# A nanobody at the strand and helix surface of an Asp23/Gls24 protein

The surface covered by this nanobody consists of a strand with backbone groups available for pairing, the acidic loop leading into it, and one face of a neighbouring helix. It belongs to an Asp23/Gls24 family envelope stress response protein from Veillonellaceae. All structures and binding outcomes here are computed predictions, and none comes from an assay.

Target sequence: MSSGGEGKDYVVSQAALEKIVRTAASGTTGVAPDKKVRLTVKQKDGAVTVQIQIAALYGSRLRELALAVQHHTAQAVRDMIGPDALTVDVTIDDIVMPREA

Starting nanobody: EVQLLESGGGEVQPGGSLRLSCAASGFTLSSYGMSWYRQAPGKQREWVSTITRGGRTLYAESVKGRFTISRDNAKNTLYLQMSSLRAEDTAVYYCAKARYPTMVIGLEGEYDYWGQGTLVTVKP

The two are predicted to dock like this:
């Protein structure tokens, strides 16, 4: 099947990588939807390091939430970029009440 | 069938050295990232060191400068050379194979095979 040549003809910009990380983290159940996810993403020599700060909704199981964010982010980065090594560090730096519907 | 078999553990004096081995079968070791983890009694398993499929090595801060991860692709074997050992290094040491070619360091769910472990005891 022809897919248009030798494979990759693109470069993933820092902004695109940050959007991938932000989308994965903010889309995880239990992350506060009204607080912007803060992140730092570094790329060097085939390794990607991601640091994420999130606000958790009150009542969330915090260890389980942190693990879920790590896994969702790792999956998204792996699927889109495929780096040699990936580290995802998550900090929960706020707990907020869910908004009234 | 994928198997990982650790060996080389034992008792050692503080400041001593040991080399751990992890013999791999059922896959080509150089095609995946490999890690060492350790678990002290009553503690959660913690990441120690990683070698990526490309050969890049990474270490937990607590072991930098004292431990060296390496592999011998012809023997399909992973190694951990430990030196300047301390009492806090006492633990069961496990080798683990990354599930995917991308190595996700520190997340146990990202590894699909683990060895049975080899005990390292550092005593006065």
């Amino acid at each position: 099947m022809s897919s248009g040549g030798e494979g990759k003809d693109y470069v993933v910009s820092q902004a695109a990588l940050e959007k991938i990380v932000r989308t994965a983290a903010s889309g995880t159940t239990g992350v506060a939807p009204d607080k912007k996810v803060r992140l730092t993403v570094k790329q060097k020599d085939g390794a990607v390091t991601v640091q994420i700060q999130i606000a958790a909704l009150y009542g969330s199981r915090l260890r389980e939430l942190a693990l879920a964010v790590q896994h969702h982010t790792a999956q998204a980065v792996r699927d889109m970029i495929g780096p040699d090594a990936l580290t995802v560090d998550v900090t929960i730096d706020d707990i907020v009440m869910p908004r009234e519907a | 069938e994928v198997q990982l078999l650790e060996s080389g553990g034992g008792e050692v004096q503080p400041g001593g050295s040991l080399r751990l081995s992890c013999a791999a079968s059922g896959f080509t070791l150089s095609s995946y990232g490999m890690s060492w983890y350790r678990q002290a009694p009553g503690k959660q398993r913690e990441w120690v060191s990683t070698i990526t499929r490309g050969g890049r090595t990474l270490y937990a801060e607590s072991v930098k400068g004292r431990f060296t991860i390496s592999r011998d692709n012809a023997k399909n074997t992973l190694y951990l050379q430990m030196s300047s050992l301390r009492a806090e290094d006492t633990a069961v040491y496990y080798c683990a194979k990354a599930r995917y070619p991308t190595m996700v360091i520190g997340l146990e769910g990202e590894y699909d095979y683990w060895g049975q472990g080899t005990l390292v005891t550092v005593k006065p």

Residues are numbered sequentially along each chain, without an antibody numbering scheme. In the binder's CDR3 loop, the backbone of Met103 hydrogen-bonds to that of target Asp84 and Leu86, and binder Ile105 also pairs with Leu86. Binder Thr102 and Val104 lie between this segment and the helix, which binder Tyr100, Leu107 and Glu110 also contact. From CDR2, Arg53 forms a salt bridge with target Asp84.

Each mutant is made from the best design so far, the incumbent, and compared with it.

## The loop around target Asp84 and the adjoining strands

T52R+M103D is predicted to be an affinity-reducing change. In the incumbent, Thr52 grazes target Asp84 and Ala85, while Met103 takes part in the backbone pairing. The mutant cannot be placed reliably, so its contacts are unknown. A carboxylate at 103 may repel target Asp84, or arginine may crowd position 52, but neither swap is isolated.

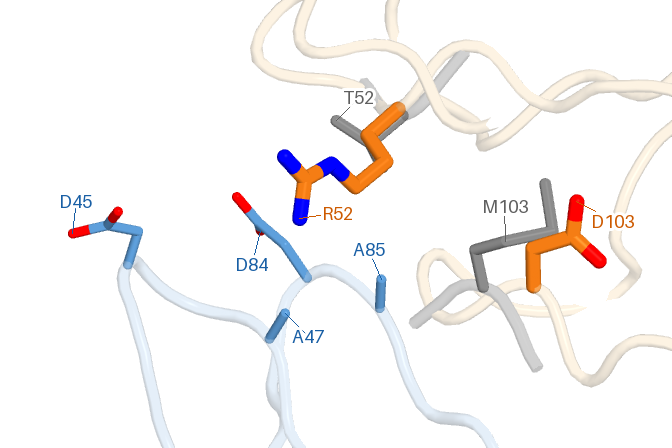
T52R+M103D laid onto the incumbent's pose, with old side chains gray, new ones orange, and target Asp45, Ala47, Asp84 and Ala85 blue. Only one of the repeated predictions is pictured each time, with dashes for its possible hydrogen bonds; the description keeps to bonds found in a majority of the models.

Mutant T102Q is classed as affinity-reducing in the prediction. Binder Thr102 nestles against target Arg78, Pro83 and Leu86 and hydrogen-bonds to the Pro83 backbone. Glutamine yields no dependable pose. It can also donate a hydrogen bond, but its polar group may reach too far for this space.

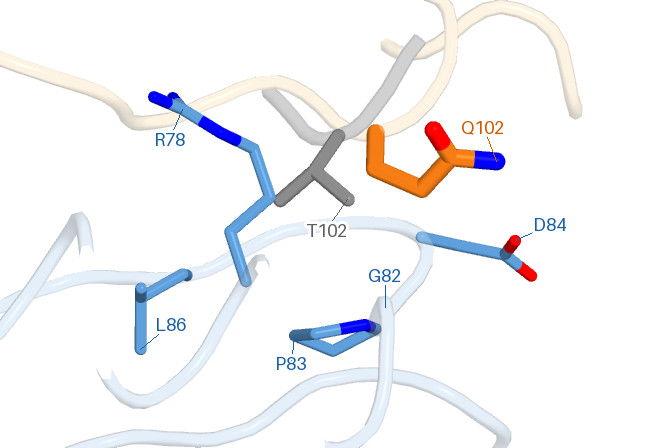
T102Q beside target Arg78, Pro83 and Leu86.

L58H renders the binder stickier toward the target, as modelled. Binder Leu58 has no persistent contact, whereas histidine brushes target Ala47 and Ala85. Elsewhere, binder Arg56 comes to rest against target Asp45, and binder Ile105 against target Ala85. Since the histidine's own contact is so light, the benefit may come from how its neighbours settle. This mutant becomes the incumbent.

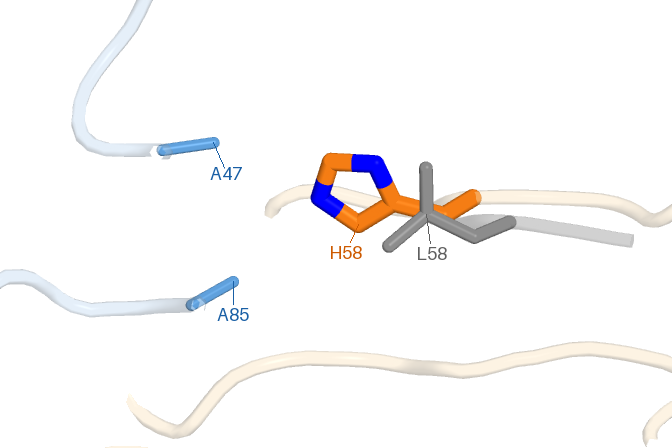
L58H beside target Ala47 and Ala85.

## Between the loop and target Arg78

T52D+E110T is computed to be a strongly affinity-reducing change. Binder Thr52 now lies against target Asp84, while binder Glu110 touches and hydrogen-bonds to target His71 and forms a salt bridge with Arg78. No trustworthy pose emerges for the mutant. Setting one aspartate beside another and removing an ion pair are both plausible costs, which this mutant cannot separate.

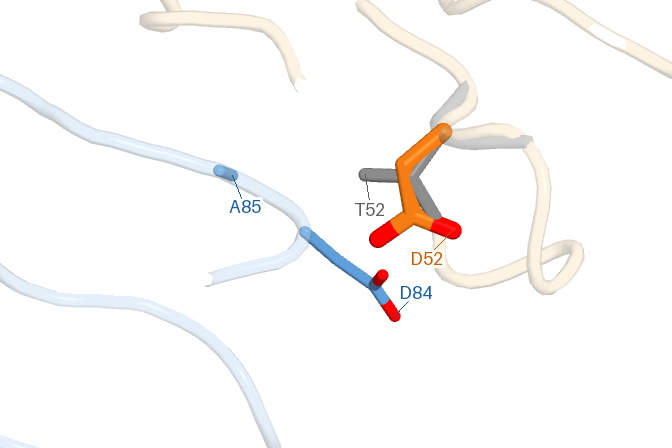
T52D laid onto the incumbent's pose, near target Asp84 and Ala85.

Mutant T102V is predicted to fall in the strongly affinity-reducing class. Valine has nearly the shape of threonine but lacks the hydroxyl that can bond to the backbone of target Pro83. The mutant's placement is uncertain, but the comparison suggests that shape alone is insufficient here.

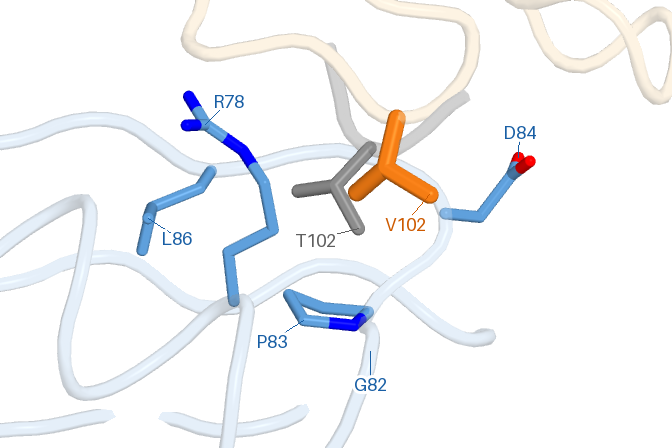
T102V beside target Arg78, Pro83 and Leu86.

Y100F leaves the modelled binder about as sticky as before. Phenylalanine leans on target Arg78 just as tyrosine does, so the hydroxyl appears dispensable. Target Asp84 gains a hydrogen bond from binder Thr52 and a salt bridge from binder Arg56, while binder Ile105 loses touch with target Ala85. With no net gain, the incumbent keeps tyrosine.

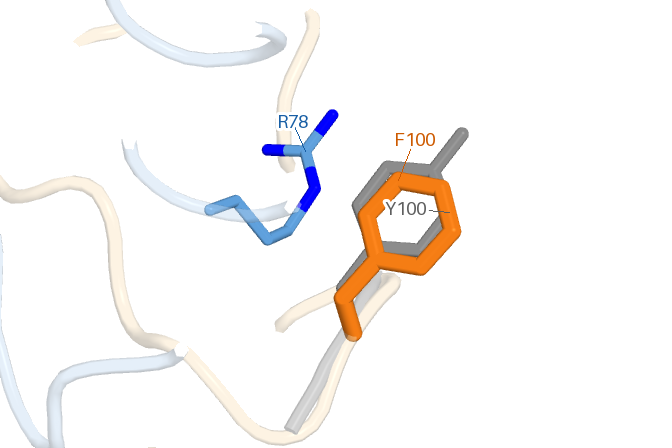
Y100F beside target Arg78.

Y100I+M103H is expected to be a strongly affinity-reducing change. It removes the aromatic ring lying against target Arg78 and puts an imidazole into the segment paired with target Asp84 and Leu86. Either could unsettle CDR3, but there is no reliable pose to show how, and the loss belongs to the pair.

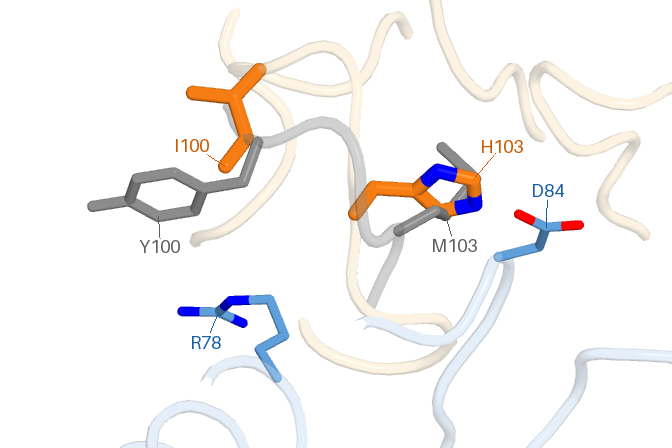
Y100I+M103H beside target Arg78 and Asp84.

## Target Asp84, the strand edge and Asp45

Mutant G54R is classed as affinity-enhancing in the computation. Binder Gly54 only skims target Asp84, whereas arginine lies against it, bringing a positive charge that probably suits the acidic loop. Binder Thr52 also gains a hydrogen bond to that aspartate, although binder Ile105 loses its contact with target Ala85. G54R joins L58H in the incumbent.

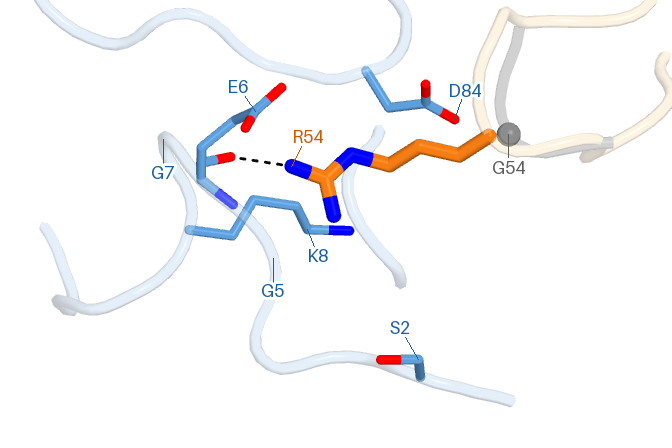
G54R with target Asp84 and residues near the target's N terminus, including Glu6 and Lys8.

R53L+M103V makes the binder stickier in the prediction. By this stage binder Arg53 merely grazes target Asp84, and leucine does the same. Binder Val103 preserves the backbone bonds to target Asp84 and Leu86 and adds packing against Ala85, while binder Thr52 loses its hydrogen bond. Valine's beta-branching favors an extended backbone and may suit the pairing, though neither swap can be credited alone. Both are carried forward.

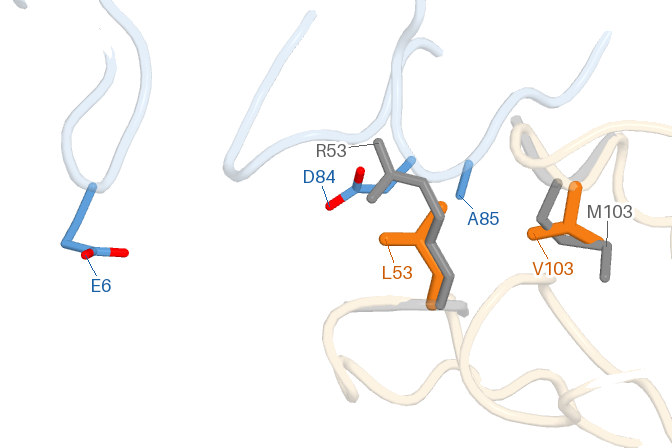
R53L+M103V beside target Glu6, Asp84 and Ala85.

I105L is modelled as an affinity-neutral change and is not kept. Either side chain allows the backbone bond to target Leu86, as one might expect of similar hydrophobic residues in a main-chain interaction. Binder Arg56 loses its hydrogen bond to the backbone of target Asp45 at no evident cost.

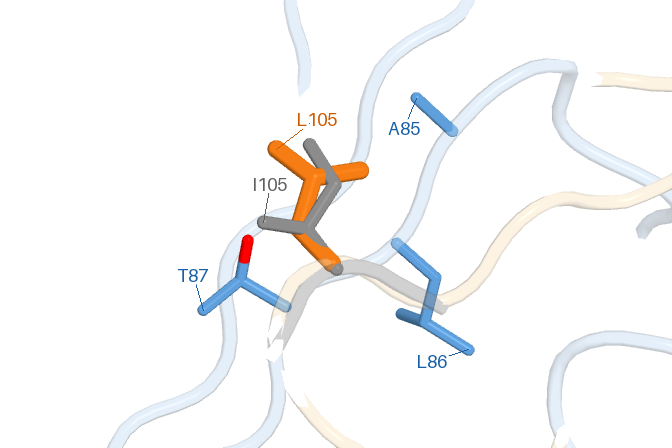
I105L beside target Ala85, Leu86 and Thr87.

Mutant R56I has a predicted classification of affinity-neutral. Binder Arg56 rests against target Asp45 and bonds to its backbone, whereas isoleucine hardly reaches it. Water may compete well for this polar contact, leaving it little net value. The incumbent is unchanged.

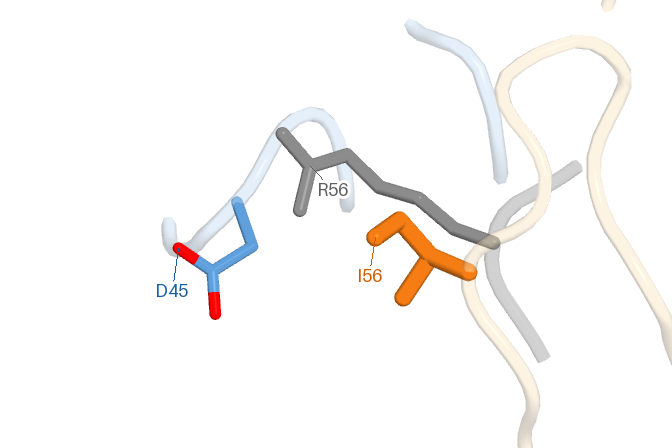
R56I beside target Asp45.

## From the loop across the helix face

R54G+Y100G renders the binder less sticky, as computed. In the current incumbent, Arg54 both touches target Asp84 and forms a salt bridge with it, and Tyr100 lies against target Arg78. The glycines leave a faint contact at the first site and nothing lasting at the second, and binder Val103 loses its packing with target Ala85. Reversing the favorable G54R probably explains some of the loss, so the ring's share is unknown.

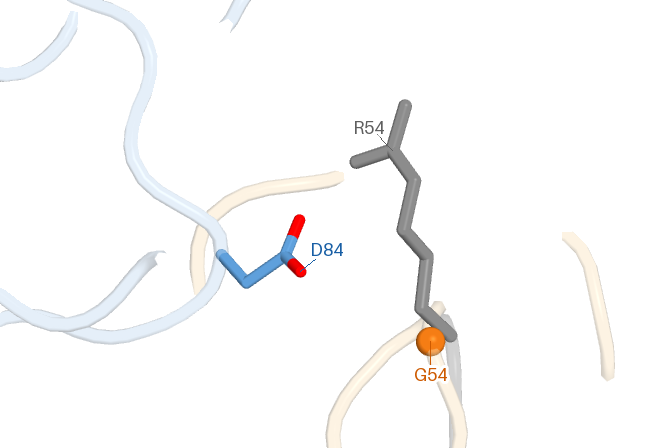
R54G beside target Asp84.

T102H is predicted to be a strongly affinity-reducing change. Histidine still touches target Pro83 and bonds to its backbone, but it gives up threonine's contact with target Arg78, and binder Val103 loses its backbone bond to target Asp84. New hydrogen bonds to that aspartate from binder Thr52 and the backbone of Arg54 do not compensate. The ring seems to satisfy the local hydrogen bond at the expense of the pairing next door.

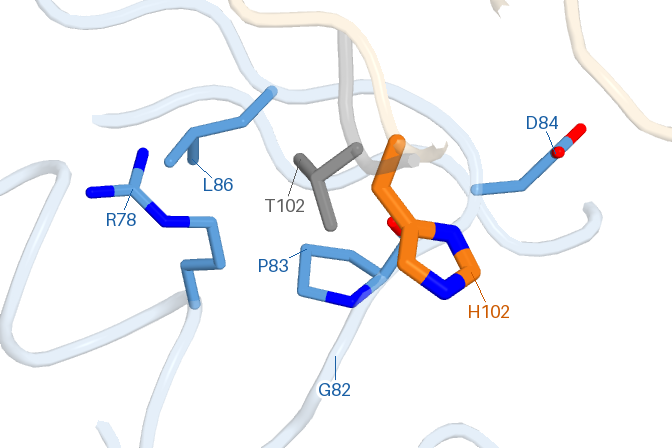
T102H beside target Arg78, Pro83 and Asp84.

Mutant P101K+E110T is computed to fall in the affinity-neutral class and is not adopted. Binder position 101 only skims target Asp84, whether proline or lysine. Binder Thr110 retains a faint touch on target His71, without glutamate's hydrogen bond there or its salt bridge to target Arg78. Unless lysine compensates, those bonds contribute little, which points to T52D as the likelier source of the loss in T52D+E110T.

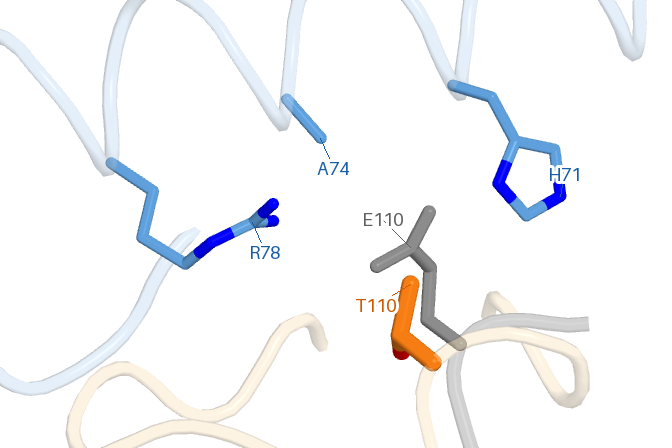
E110T beside target His71, Ala74 and Arg78.

## Around target Leu86 and the margins of the site

V104M makes the modelled binder less sticky toward the target. Binder Val104 sits against Ala74 of the target helix and Leu86 of the strand. Methionine keeps these contacts and also reaches target Val88, so the contacts do not explain the loss. The longer, more flexible chain may be costlier to hold in place.

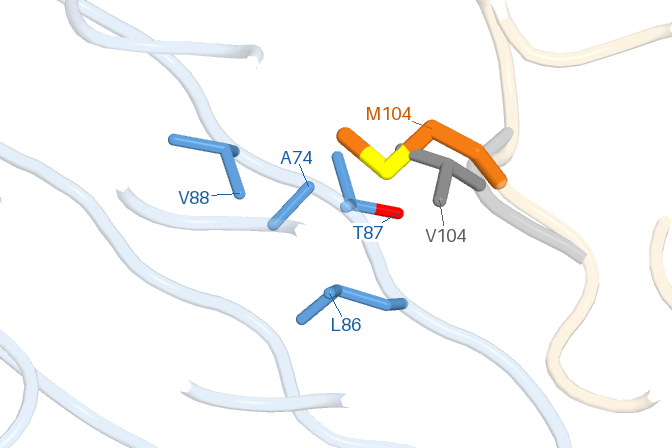
V104M beside target Ala74, Leu86 and Val88.

R56L is expected to be an affinity-neutral change, and arginine stays. Like isoleucine, leucine forfeits the hydrogen bond to target Asp45 and only brushes that residue. The agreement between these swaps strengthens the inference that this contact is optional.

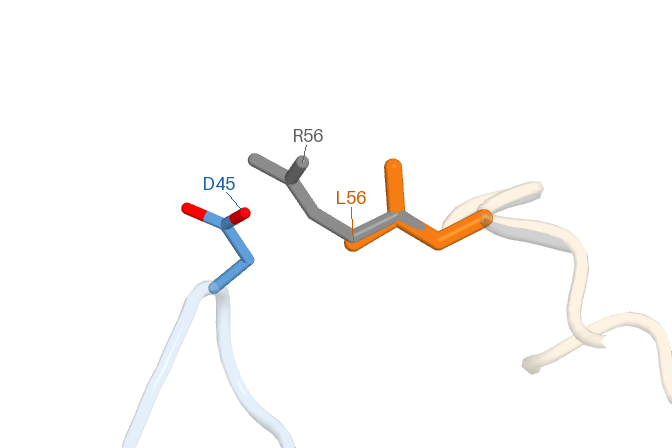
R56L beside target Asp45.

Mutant I105T is classed as affinity-reducing in the prediction. Threonine maintains the backbone bond to target Leu86 and adds a hydrogen bond to target Thr87, so no lost contact accounts for the result. Since leucine is tolerated, the position may prefer a larger nonpolar side chain, and the new bond may not repay the cost of stripping water from a hydroxyl.

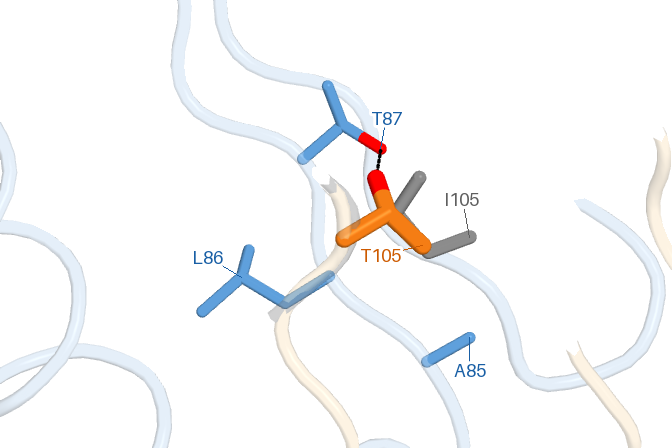
I105T beside target Ala85, Leu86 and Thr87.

G109Q+E110Y leaves the binder less sticky, according to the computation. Binder Gln109 touches and hydrogen-bonds to target His71, which glycine scarcely reaches. Binder Tyr110, however, trades glutamate's polar bonds for glancing contacts with target His71, Ala74, Gln75 and Arg78. Binder Thr102 replaces Val103 against target Ala85, and binder Val104 loses its packing with target Ala74 and Leu86. This central disturbance may matter more than the lost salt bridge, but it cannot be assigned to either swap.

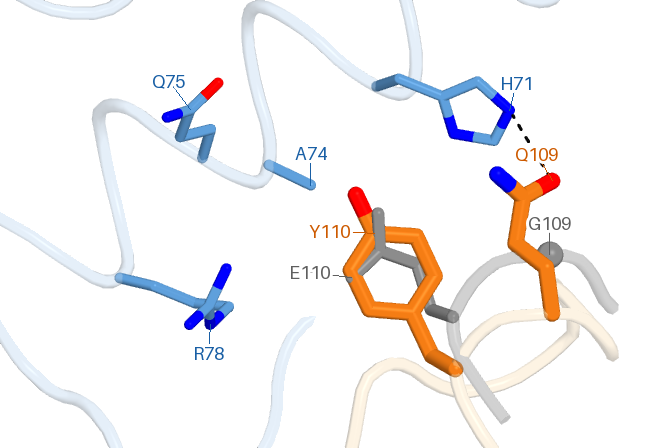
G109Q+E110Y beside target His71, Ala74, Gln75 and Arg78.

## The whole interface

The best design of the series carries R53L+G54R+L58H+M103V. It is predicted to bind far better than the starting nanobody, and its interface is modelled with confidence.

Final sequence: EVQLLESGGGEVQPGGSLRLSCAASGFTLSSYGMSWYRQAPGKQREWVSTITLRGRTHYAESVKGRFTISRDNAKNTLYLQMSSLRAEDTAVYYCAKARYPTVVIGLEGEYDYWGQGTLVTVKP

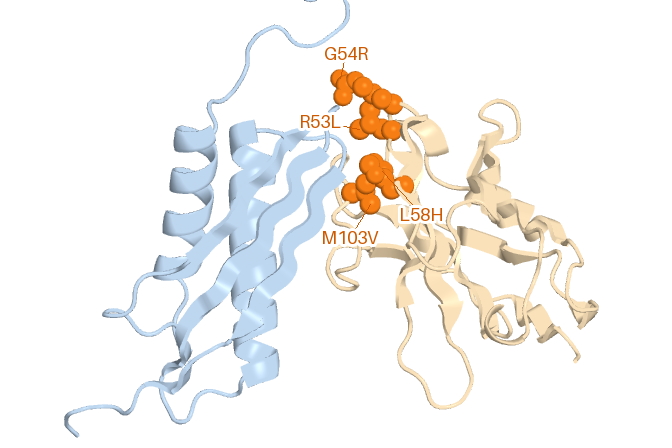
The final complex, with the target pale blue, the binder pale orange, and the side chains that differ from the start as orange spheres.

The predictions favor a binder whose CDR3 pairs with the backbone of target Asp84 and Leu86 through positions 103 and 105. Position 102 does best with threonine, apparently because it is both compact and able to bond to target Pro83; glutamine, valine and histidine all fare worse. The next residues are best kept nonpolar: valine at 103 (favored together with Leu53), valine rather than methionine at 104, and isoleucine or leucine rather than threonine at 105.

On the helix, either tyrosine or phenylalanine at binder position 100 serves against target Arg78, and binder Leu107, never varied, covers target Gln70 and His71. In CDR2 the predictions favor arginine at 54, facing target Asp84, and histidine at 58. Binder Arg56 appears replaceable, as does Glu110 on less direct evidence.

Charged residues at binder position 52, aspartate or histidine at 103, loss of the ring at 100, and added bulk at 109 and 110 are best avoided, although each is seen only in a double swap. Throughout, an extra contact is no guarantee of better predicted binding, least of all when the central pairing or packing gives way.